Q: The target is a colicin immunity protein from Pseudomonadota: MKNLDKNFLTETLQLVLDAIELHKNKMPAPLSIDVLNLVRKELEEMIKVMDPQIYTPSYPRFIIDWPDDTGLIEKLVDVDYYYKKIKNTK

The starting binder is a nanobody: EVQLVESGGGVVQPGGSLRLSCAASGFPFNRDGVYWYRQAAGIERELIATINYNGRDKYVDSVKGRFTISRDNSENTMYLQMNSLRAEDTGLYYCARTDIDDGGDLYWGQGTLVTVSS

Co-folded model of the target and the binder:
């Protein structure tokens, strides 16, 4: 993905919301509910700002080595990588 | 405006099958997770099946192997195929989605009634 766009962030946020819903219903889900709530708030700020110099997420250190069959962890890694490469000219 | 409309409910004998539909309008449906819940009389709504935007599905143990959730993005419609129906499957069936713009709260349809009676 050459440029991170809001659609990519929104898809990732949807996976986070799905995992939270699974937890609420006592179904297996990746990450703890506390980590998921942190990640949710950070994605919402990233979508609002779209500028890593204004806002940089802290979640990457909390998602290491988590087994995942939903694709969420892979998306969160990609989001962090591409978000930090956003360039805002002006 | 956003709408979710369930249909396909009805009366069926035990062992029978029904296919529920959830039609969406008012926004691009293809990026949402979709949930099917059911509510029997006197109980809270329970989540029974999910399908996320990338097509991965999950089920509660009581319906695994009998129910299949699916989506058709070209028709903005989600389905719940229910096979081998049992009396305990009787209830109101709701589709729902998360509303990312409203803090992740669920957006609900009106429900469709499924009655399994011998």
């Amino acid at each position: 993905m050459k440029n991170l766009d809001k659609n990519f962030l929104t898809e990732t946020l949807q996976l986070v919301l799905d995992a939270i819903e699974l937890h609420k219903n006592k179904m297996p889900a990746p990450l703890s509910i506390d980590v998921l709530n942190l990640v949710r708030k950070e994605l919402e700020e990233m979508i609002k700002v779209m500028d890593p110099q204004i806002y940089t997420p802290s979640y990457p250190r909390f998602i290491i080595d988590w087994p995942d069959d939903t694709g969420l962890i892979e998306k969160l890694v990609d989001v962090d990588y591409y978000y930090k490469k956003i360039k805002n000219t002006k | 405006e956003v709408q979710l409309v369930e249909s396909g409910g009805g009366v069926v004998q035990p062992g029978g099958s029904l296919r529920l539909s959830c039609a969406a309008s008012g926004f691009p449906f293809n990026r949402d997770g979709v949930y099917w819940y059911r509510q029997a009389a006197g109980i809270e709504r329970e989540l029974i099946a999910t399908i996320n935007y990338n097509g991965r599905d999950k089920y509660v143990d009581s319906v695994k192997g009998r129910f299949t959730i699916s989506r058709d993005n070209s028709e903005n419609t989600m389905y719940l195929q229910m096979n081998s129906l049992r009396a305990e499957d009787t209830g109101l069936y709701y589709c729902a989605r998360t509303d990312i713009d409203d803090g992740g709260d669920l957006y609900w349809g009106q429900g469709t009634l499924v009655t399994v009676s011998s």

Where do they meet?

A: Mostly along the target's helix from Thr10 to Asn25, with Met27, Arg40 and the loop around Asp69 also involved. Numbering is sequential along each chain, not by an antibody scheme. Every structure and binding effect described here is computed rather than measured. Each step edits the parent sequence, meaning the best design so far.

Q: What does T98I/G103Y do?

A: In the binder's CDR3, Thr98 hydrogen-bonds to target Gln14 and rests against Leu17, while the Gly103 backbone bonds to target Arg40. The pair is disfavored by the calculation. No reliable binding pose emerges, so contacts cannot explain why.

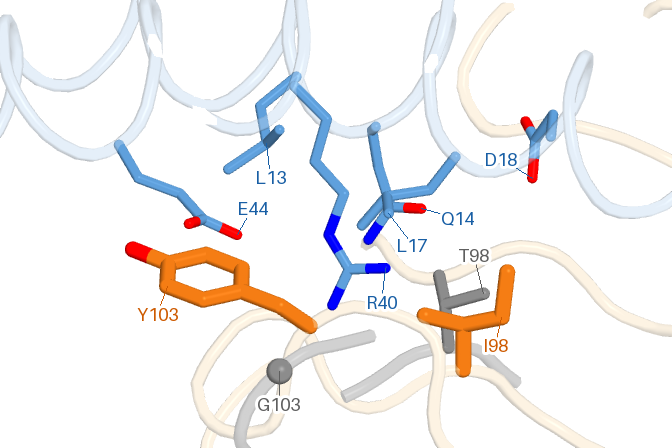
T98I/G103Y near target Gln14, Leu17 and Arg40, with old side chains gray, new ones orange and target residues blue. Each close-up shows one of several predicted models, with close polar atoms joined by dashes; the text counts only contacts that most of the models share.

Q: And Y35A/R56K/K58R/Y59P?

A: Binder Tyr35 hydrogen-bonds to target Asp18, Arg56 and Lys58 engage target Asp69, and Tyr59 grazes target Met27. This variant is predicted to bind more weakly. Its placement is uncertain, but losing the Tyr35 ring or forcing proline into a strand could each be costly.

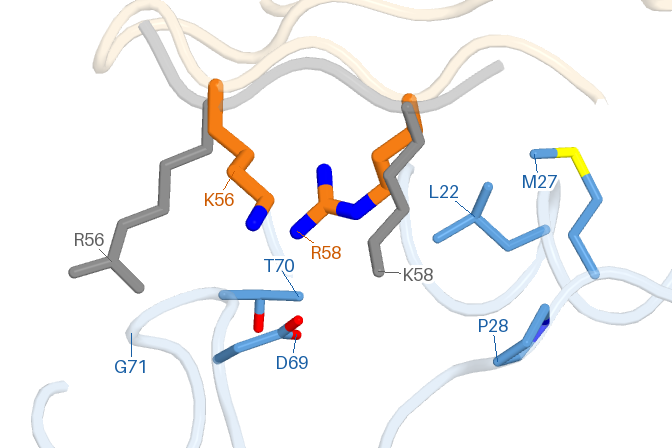
K58R and R56K, overlaid on the parent's pose, near target Leu22 and Asp69.

Q: What about R31E/Y53F/R56K/G104S?

A: Binder Arg31 forms a salt bridge with target Glu11, Tyr53 and Arg56 hydrogen-bond to target Lys75 and Asp69 respectively, and Gly104 makes only glancing contact. The predicted effect is strongly negative, with no dependable pose. Repulsion between the new glutamate and Glu11 may contribute.

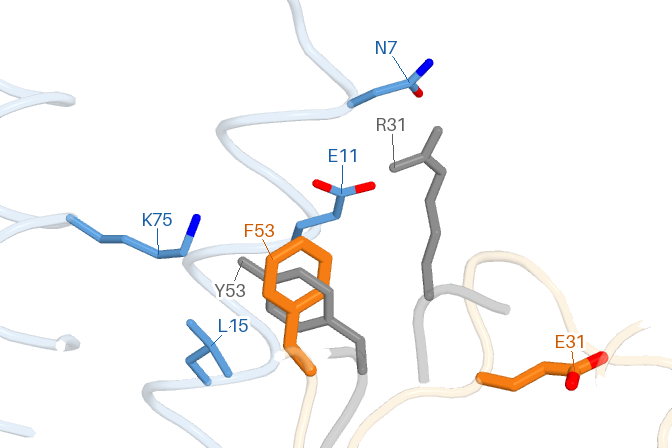
Y53F and R31E near target Glu11, Leu15 and Lys75.

Q: How does R31Y/I100L fare?

A: It replaces that same Arg31, plus Ile100, which lies against target Leu13, Gln14 and Leu17. Predicted binding is essentially unchanged, so the parent sequence stays. Tyr31 hydrogen-bonds to target Asn7 and touches Thr10 and Glu11, while Leu100 meets target Thr10, Leu13 and Gln14. These contacts may offset the lost salt bridge.

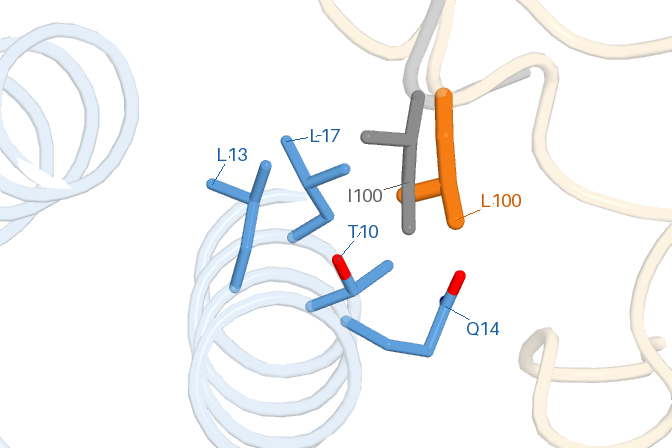
I100L beside target Thr10, Leu13, Gln14 and Leu17.

Q: What happens with R31K/T50D/K58Q/G103N?

A: Binder Arg31 and Lys58 pair with target Glu11 and Asp69, Thr50 skims target Leu22, and Gly103 bonds to target Arg40. The calculation strongly disfavors the set and gives no trustworthy pose. Adding aspartate near an acidic surface is one possible cause.

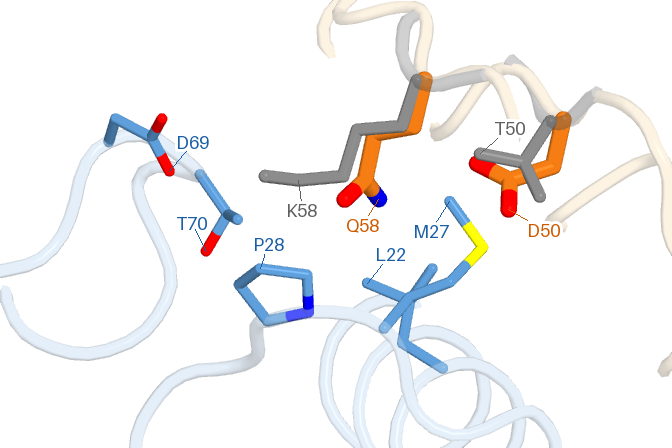
K58Q and T50D, overlaid on the parent's pose, near target Leu22, Met27 and Asp69.

Q: And D32Q/R56H/Y59W/L106K?

A: Binder Asp32 and Tyr59 hardly reach the target, Arg56 contacts its Asp69 and Thr70, and Leu106 leans on its Glu21. The variant is predicted to bind worse. Its pose is unresolved, though histidine, shorter and mostly neutral, may substitute poorly for arginine.

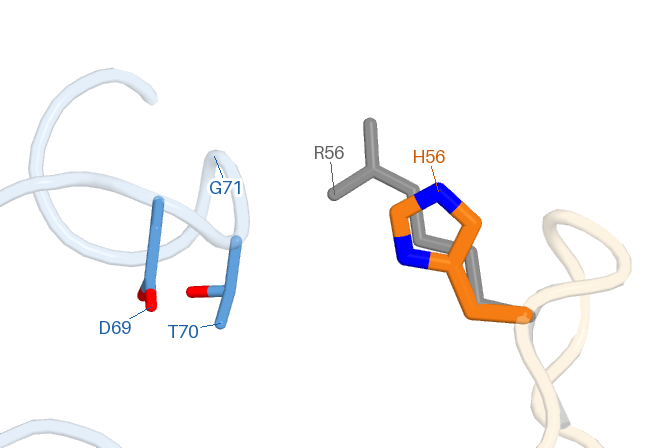
R56H beside target Asp69, Thr70 and Gly71.

Q: What does Y35F/L106R do?

A: Both original residues touch target Glu21, and Tyr35 also bonds to target Asp18. Binding is predicted to be much weaker, with no clear pose. Phenylalanine lacks the hydroxyl for that bond, but the arginine could be responsible too.

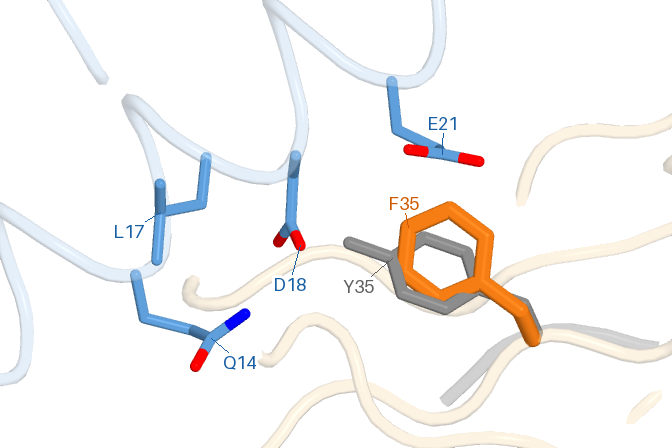
Y35F, overlaid on the parent's pose, near target Asp18 and Glu21.

Q: How about Y35I/Y53G?

A: Along with Tyr35, this replaces binder Tyr53, which covers target Glu11 and Leu15 and bonds to Lys75. The pair is heavily disfavored by the calculation. No pose is reliable, but removing both rings plausibly sacrifices packing and hydrogen bonds together.

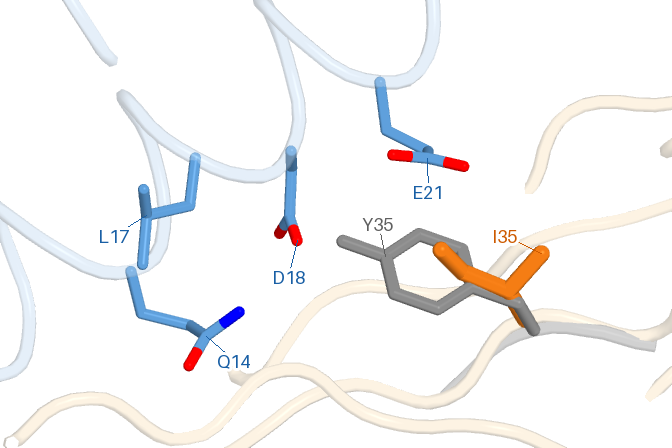
Y35I, overlaid on the parent's pose, near target Leu17, Asp18 and Glu21.

Q: And I100T/L106T?

A: Binder Ile100 sits on the target's Leu13 and Leu17 patch, and Leu106 against its Glu21. The predicted effect is large and negative. The complex is poorly defined, but smaller, more polar threonines probably bury less nonpolar surface.

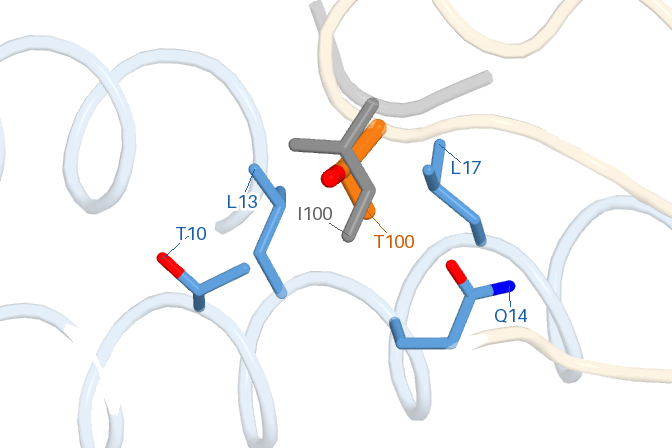
I100T beside target Leu13, Gln14 and Leu17.

Q: What comes of R31E/G103Y?

A: In the parent sequence, Arg31 pairs with target Glu11 and Gly103 bonds to target Arg40. This variant is predicted to bind far worse and finds no settled pose. Charge repulsion is again plausible, although neither edit is isolated.

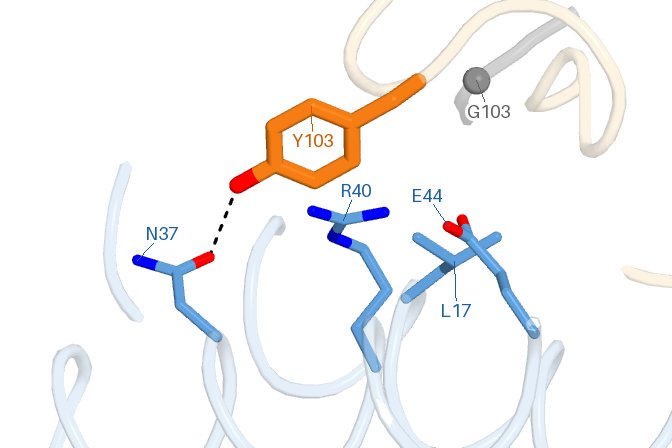
G103Y near target Leu17, Asn37, Arg40 and Glu44.

Q: What about R31Y/I100N?

A: Binder Arg31 faces target Glu11, and Ile100 the target's leucine patch. The calculation strongly disfavors this pair, leaving its placement uncertain. Because R31Y/I100L is neutral, the difference lies at position 100, where polar asparagine presumably suits the leucines poorly.

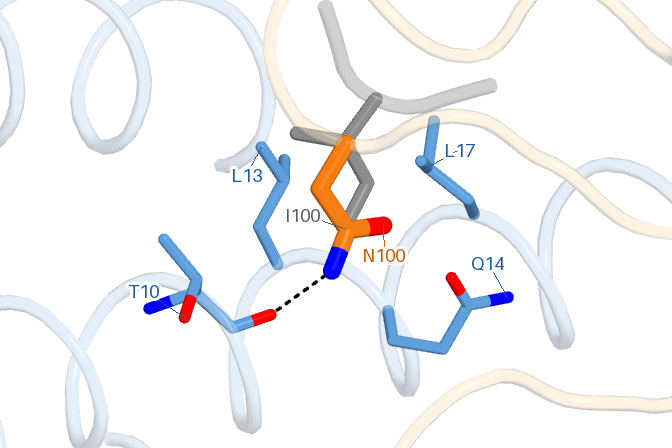
I100N beside target Leu13, Gln14 and Leu17.

Q: And I100V/G103W?

A: Binder Ile100 touches target Leu13, Gln14 and Leu17, and Gly103 offers its backbone to target Arg40. This variant is predicted to bind more tightly and becomes the parent sequence. Val100 retains Leu13 and Gln14, while Trp103 spreads over target Leu13, Val16, Leu17, Ile20 and Arg40. Covering that largely nonpolar surface with a broad ring probably helps, though the edits cannot be separated.

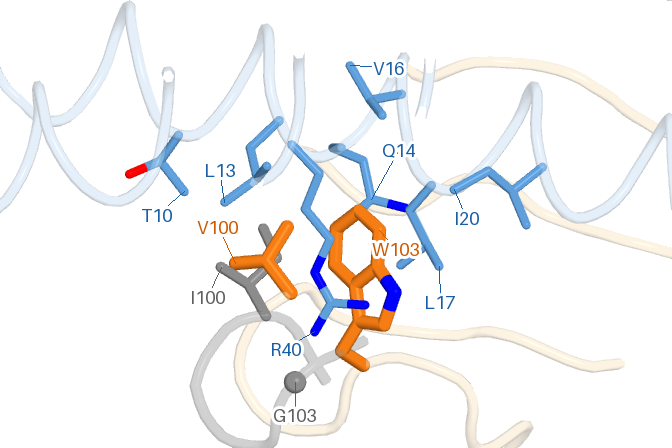
I100V/G103W near target Leu13, Val16, Leu17, Ile20 and Arg40.

Q: How does Y53R/R56G fare?

A: Binder Tyr53 contacts target Glu11, Leu15 and Lys75, while Arg56 now touches target Thr70 and pairs with Glu74. The predicted effect is sharply negative. No credible pose remains, perhaps because both aromatic packing and a salt bridge are given up.

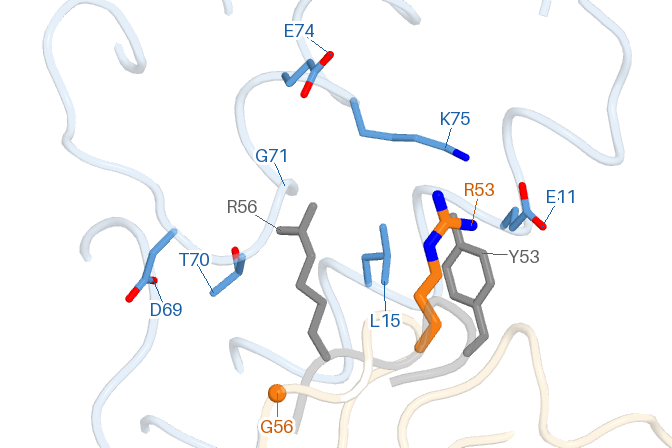
Y53R/R56G near target Leu15, Thr70, Glu74 and Lys75.

Q: What does D32Y/G33R/N54R/T98V do?

A: Binder Asp32 and Gly33 brush target Gln14, Asn54 bonds to the backbone of target Thr70, and Thr98 contacts target Gln14 and Leu17. The set is favored by the calculation and carried forward. Tyr32 hydrogen-bonds to Gln14, Arg33 lies against target Asp18 and Leu22, and Val98 meets Gln14, Leu17 and Asp18. Arg54 has no stable partner here, and binder Asn52 loses contacts. Fuller coverage of the helix and more positive charge near an acidic site may outweigh those losses.

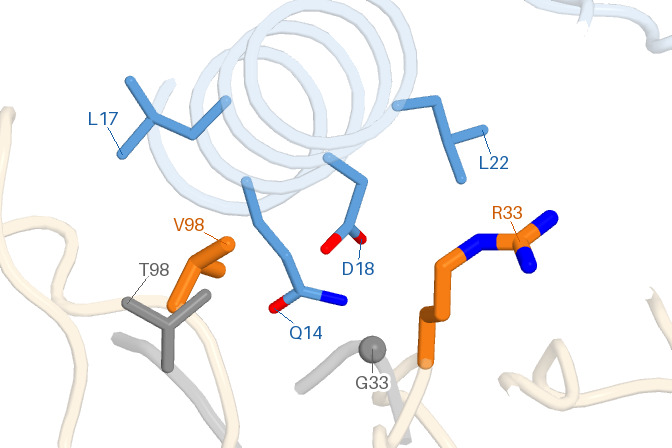
T98V and G33R near target Gln14, Leu17, Asp18 and Leu22.

Q: And D57T/K58Q?

A: Binder Asp57 makes no lasting contact, while Lys58 now touches target Met27 and bonds to the backbone of target Pro28. The variant is predicted to bind better, so both edits join the parent sequence. Gln58 keeps the backbone bond, and Thr57 stays off the target. Elsewhere, Tyr53 gains contact with target Leu15, and Arg56 a salt bridge with target Asp69. Removing the neighboring aspartate might free Arg56 for that pairing.

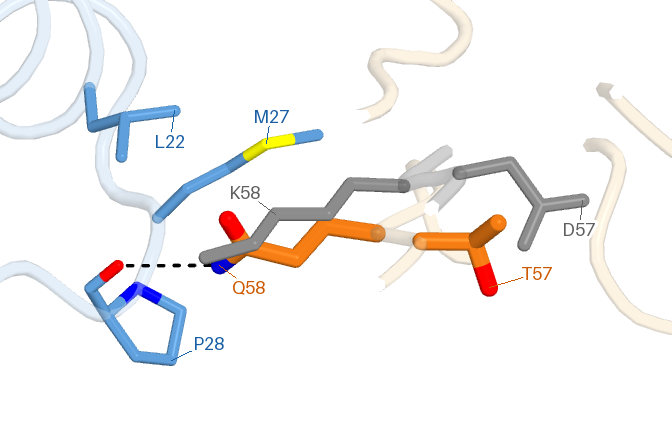
D57T/K58Q near target Leu22, Met27 and Pro28.

Q: What about P28T/F29I?

A: The binder's Pro28 and Phe29, in CDR1, have no consistent target contact. The predicted effect is about neutral, and the parent sequence stays. The new residues also remain off the interface, which may explain why, although contacts around target Gln14 rearrange.

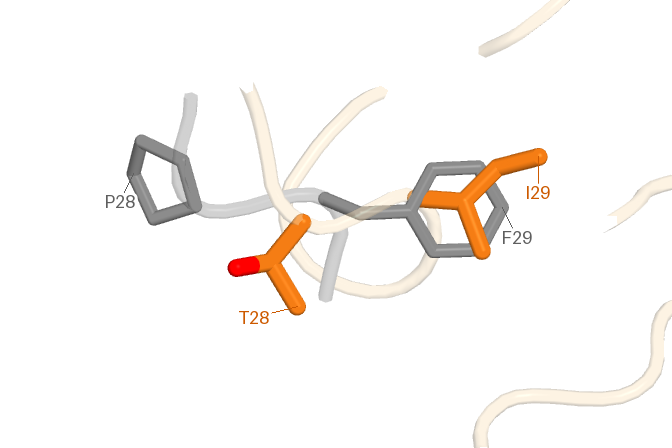
P28T/F29I, with no target residue close enough to draw.

Q: And Y32H/R33P/V34M/W103G?

A: Binder Tyr32 bonds to target Gln14, Arg33 touches target Asp18 and Leu22, Trp103 covers target Leu17 and Arg40, and Val34 has no steady partner. The variant is predicted to bind much more weakly. His32 touches Gln14 without the hydrogen bond, Pro33 meets target Leu15 and Asp18, and Met34 stays clear. Gly103 regains its backbone bond to Arg40, but the ring's packing is gone. Several of these changes may contribute.

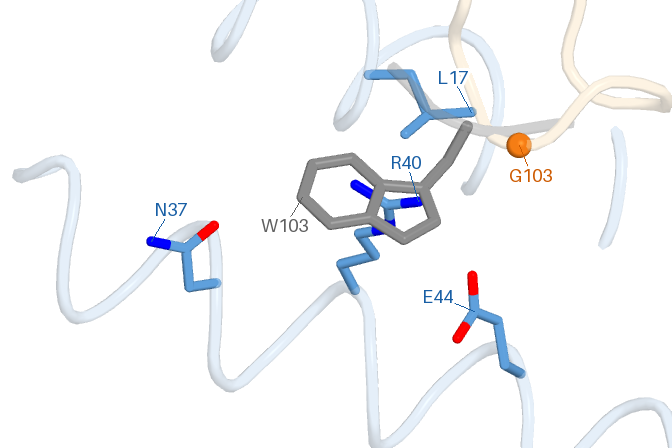
W103G near target Leu17, Asn37, Arg40 and Glu44.

Q: Which design is best overall?

A: The one carrying D32Y/G33R/N54R/D57T/K58Q/T98V/I100V/G103W: EVQLVESGGGVVQPGGSLRLSCAASGFPFNRYRVYWYRQAAGIERELIATINYRGRTQYVDSVKGRFTISRDNSENTMYLQMNSLRAEDTGLYYCARVDVDDWGDLYWGQGTLVTVSS

It is predicted to bind far better than the start, with moderate confidence in the modelled interface.

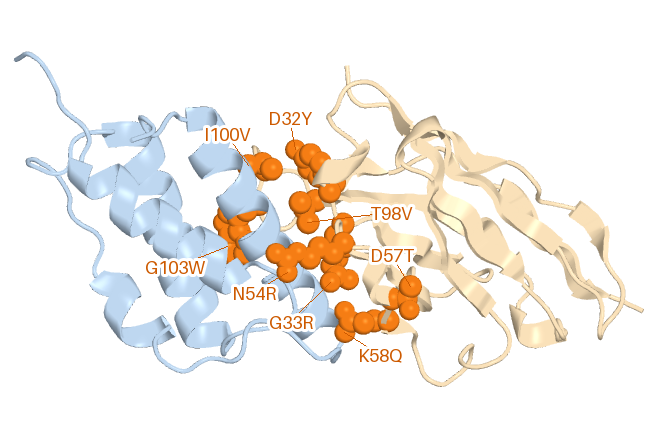
The final complex, with the target pale blue, the binder pale orange and side chains that differ from the start as orange spheres.

Q: What does this target want from a binder?

A: The predictions favor nonpolar CDR3 side chains over the target's helix around Gln14 and Leu17: valine at 98, an aliphatic residue at 100 and tryptophan at 103, with Leu106 against target Glu21. They favor tyrosines at binder positions 32, 35 and 37, hydrogen-bonding to target Gln14, Asp18 and Glu21, and Tyr53 over target Leu15. Arginines at 31, 33, 54 and 56 meet the target's Glu11, Asp18, Glu74 and Asp69 in the final model, while neutral Gln58 suffices for a backbone bond.

The calculation disfavors variants that put an acid at 31, make 100 polar, or replace Tyr35, Tyr53, Arg56 or Leu106. Since every step combines edits, that overall pattern is firmer than the case for any single residue.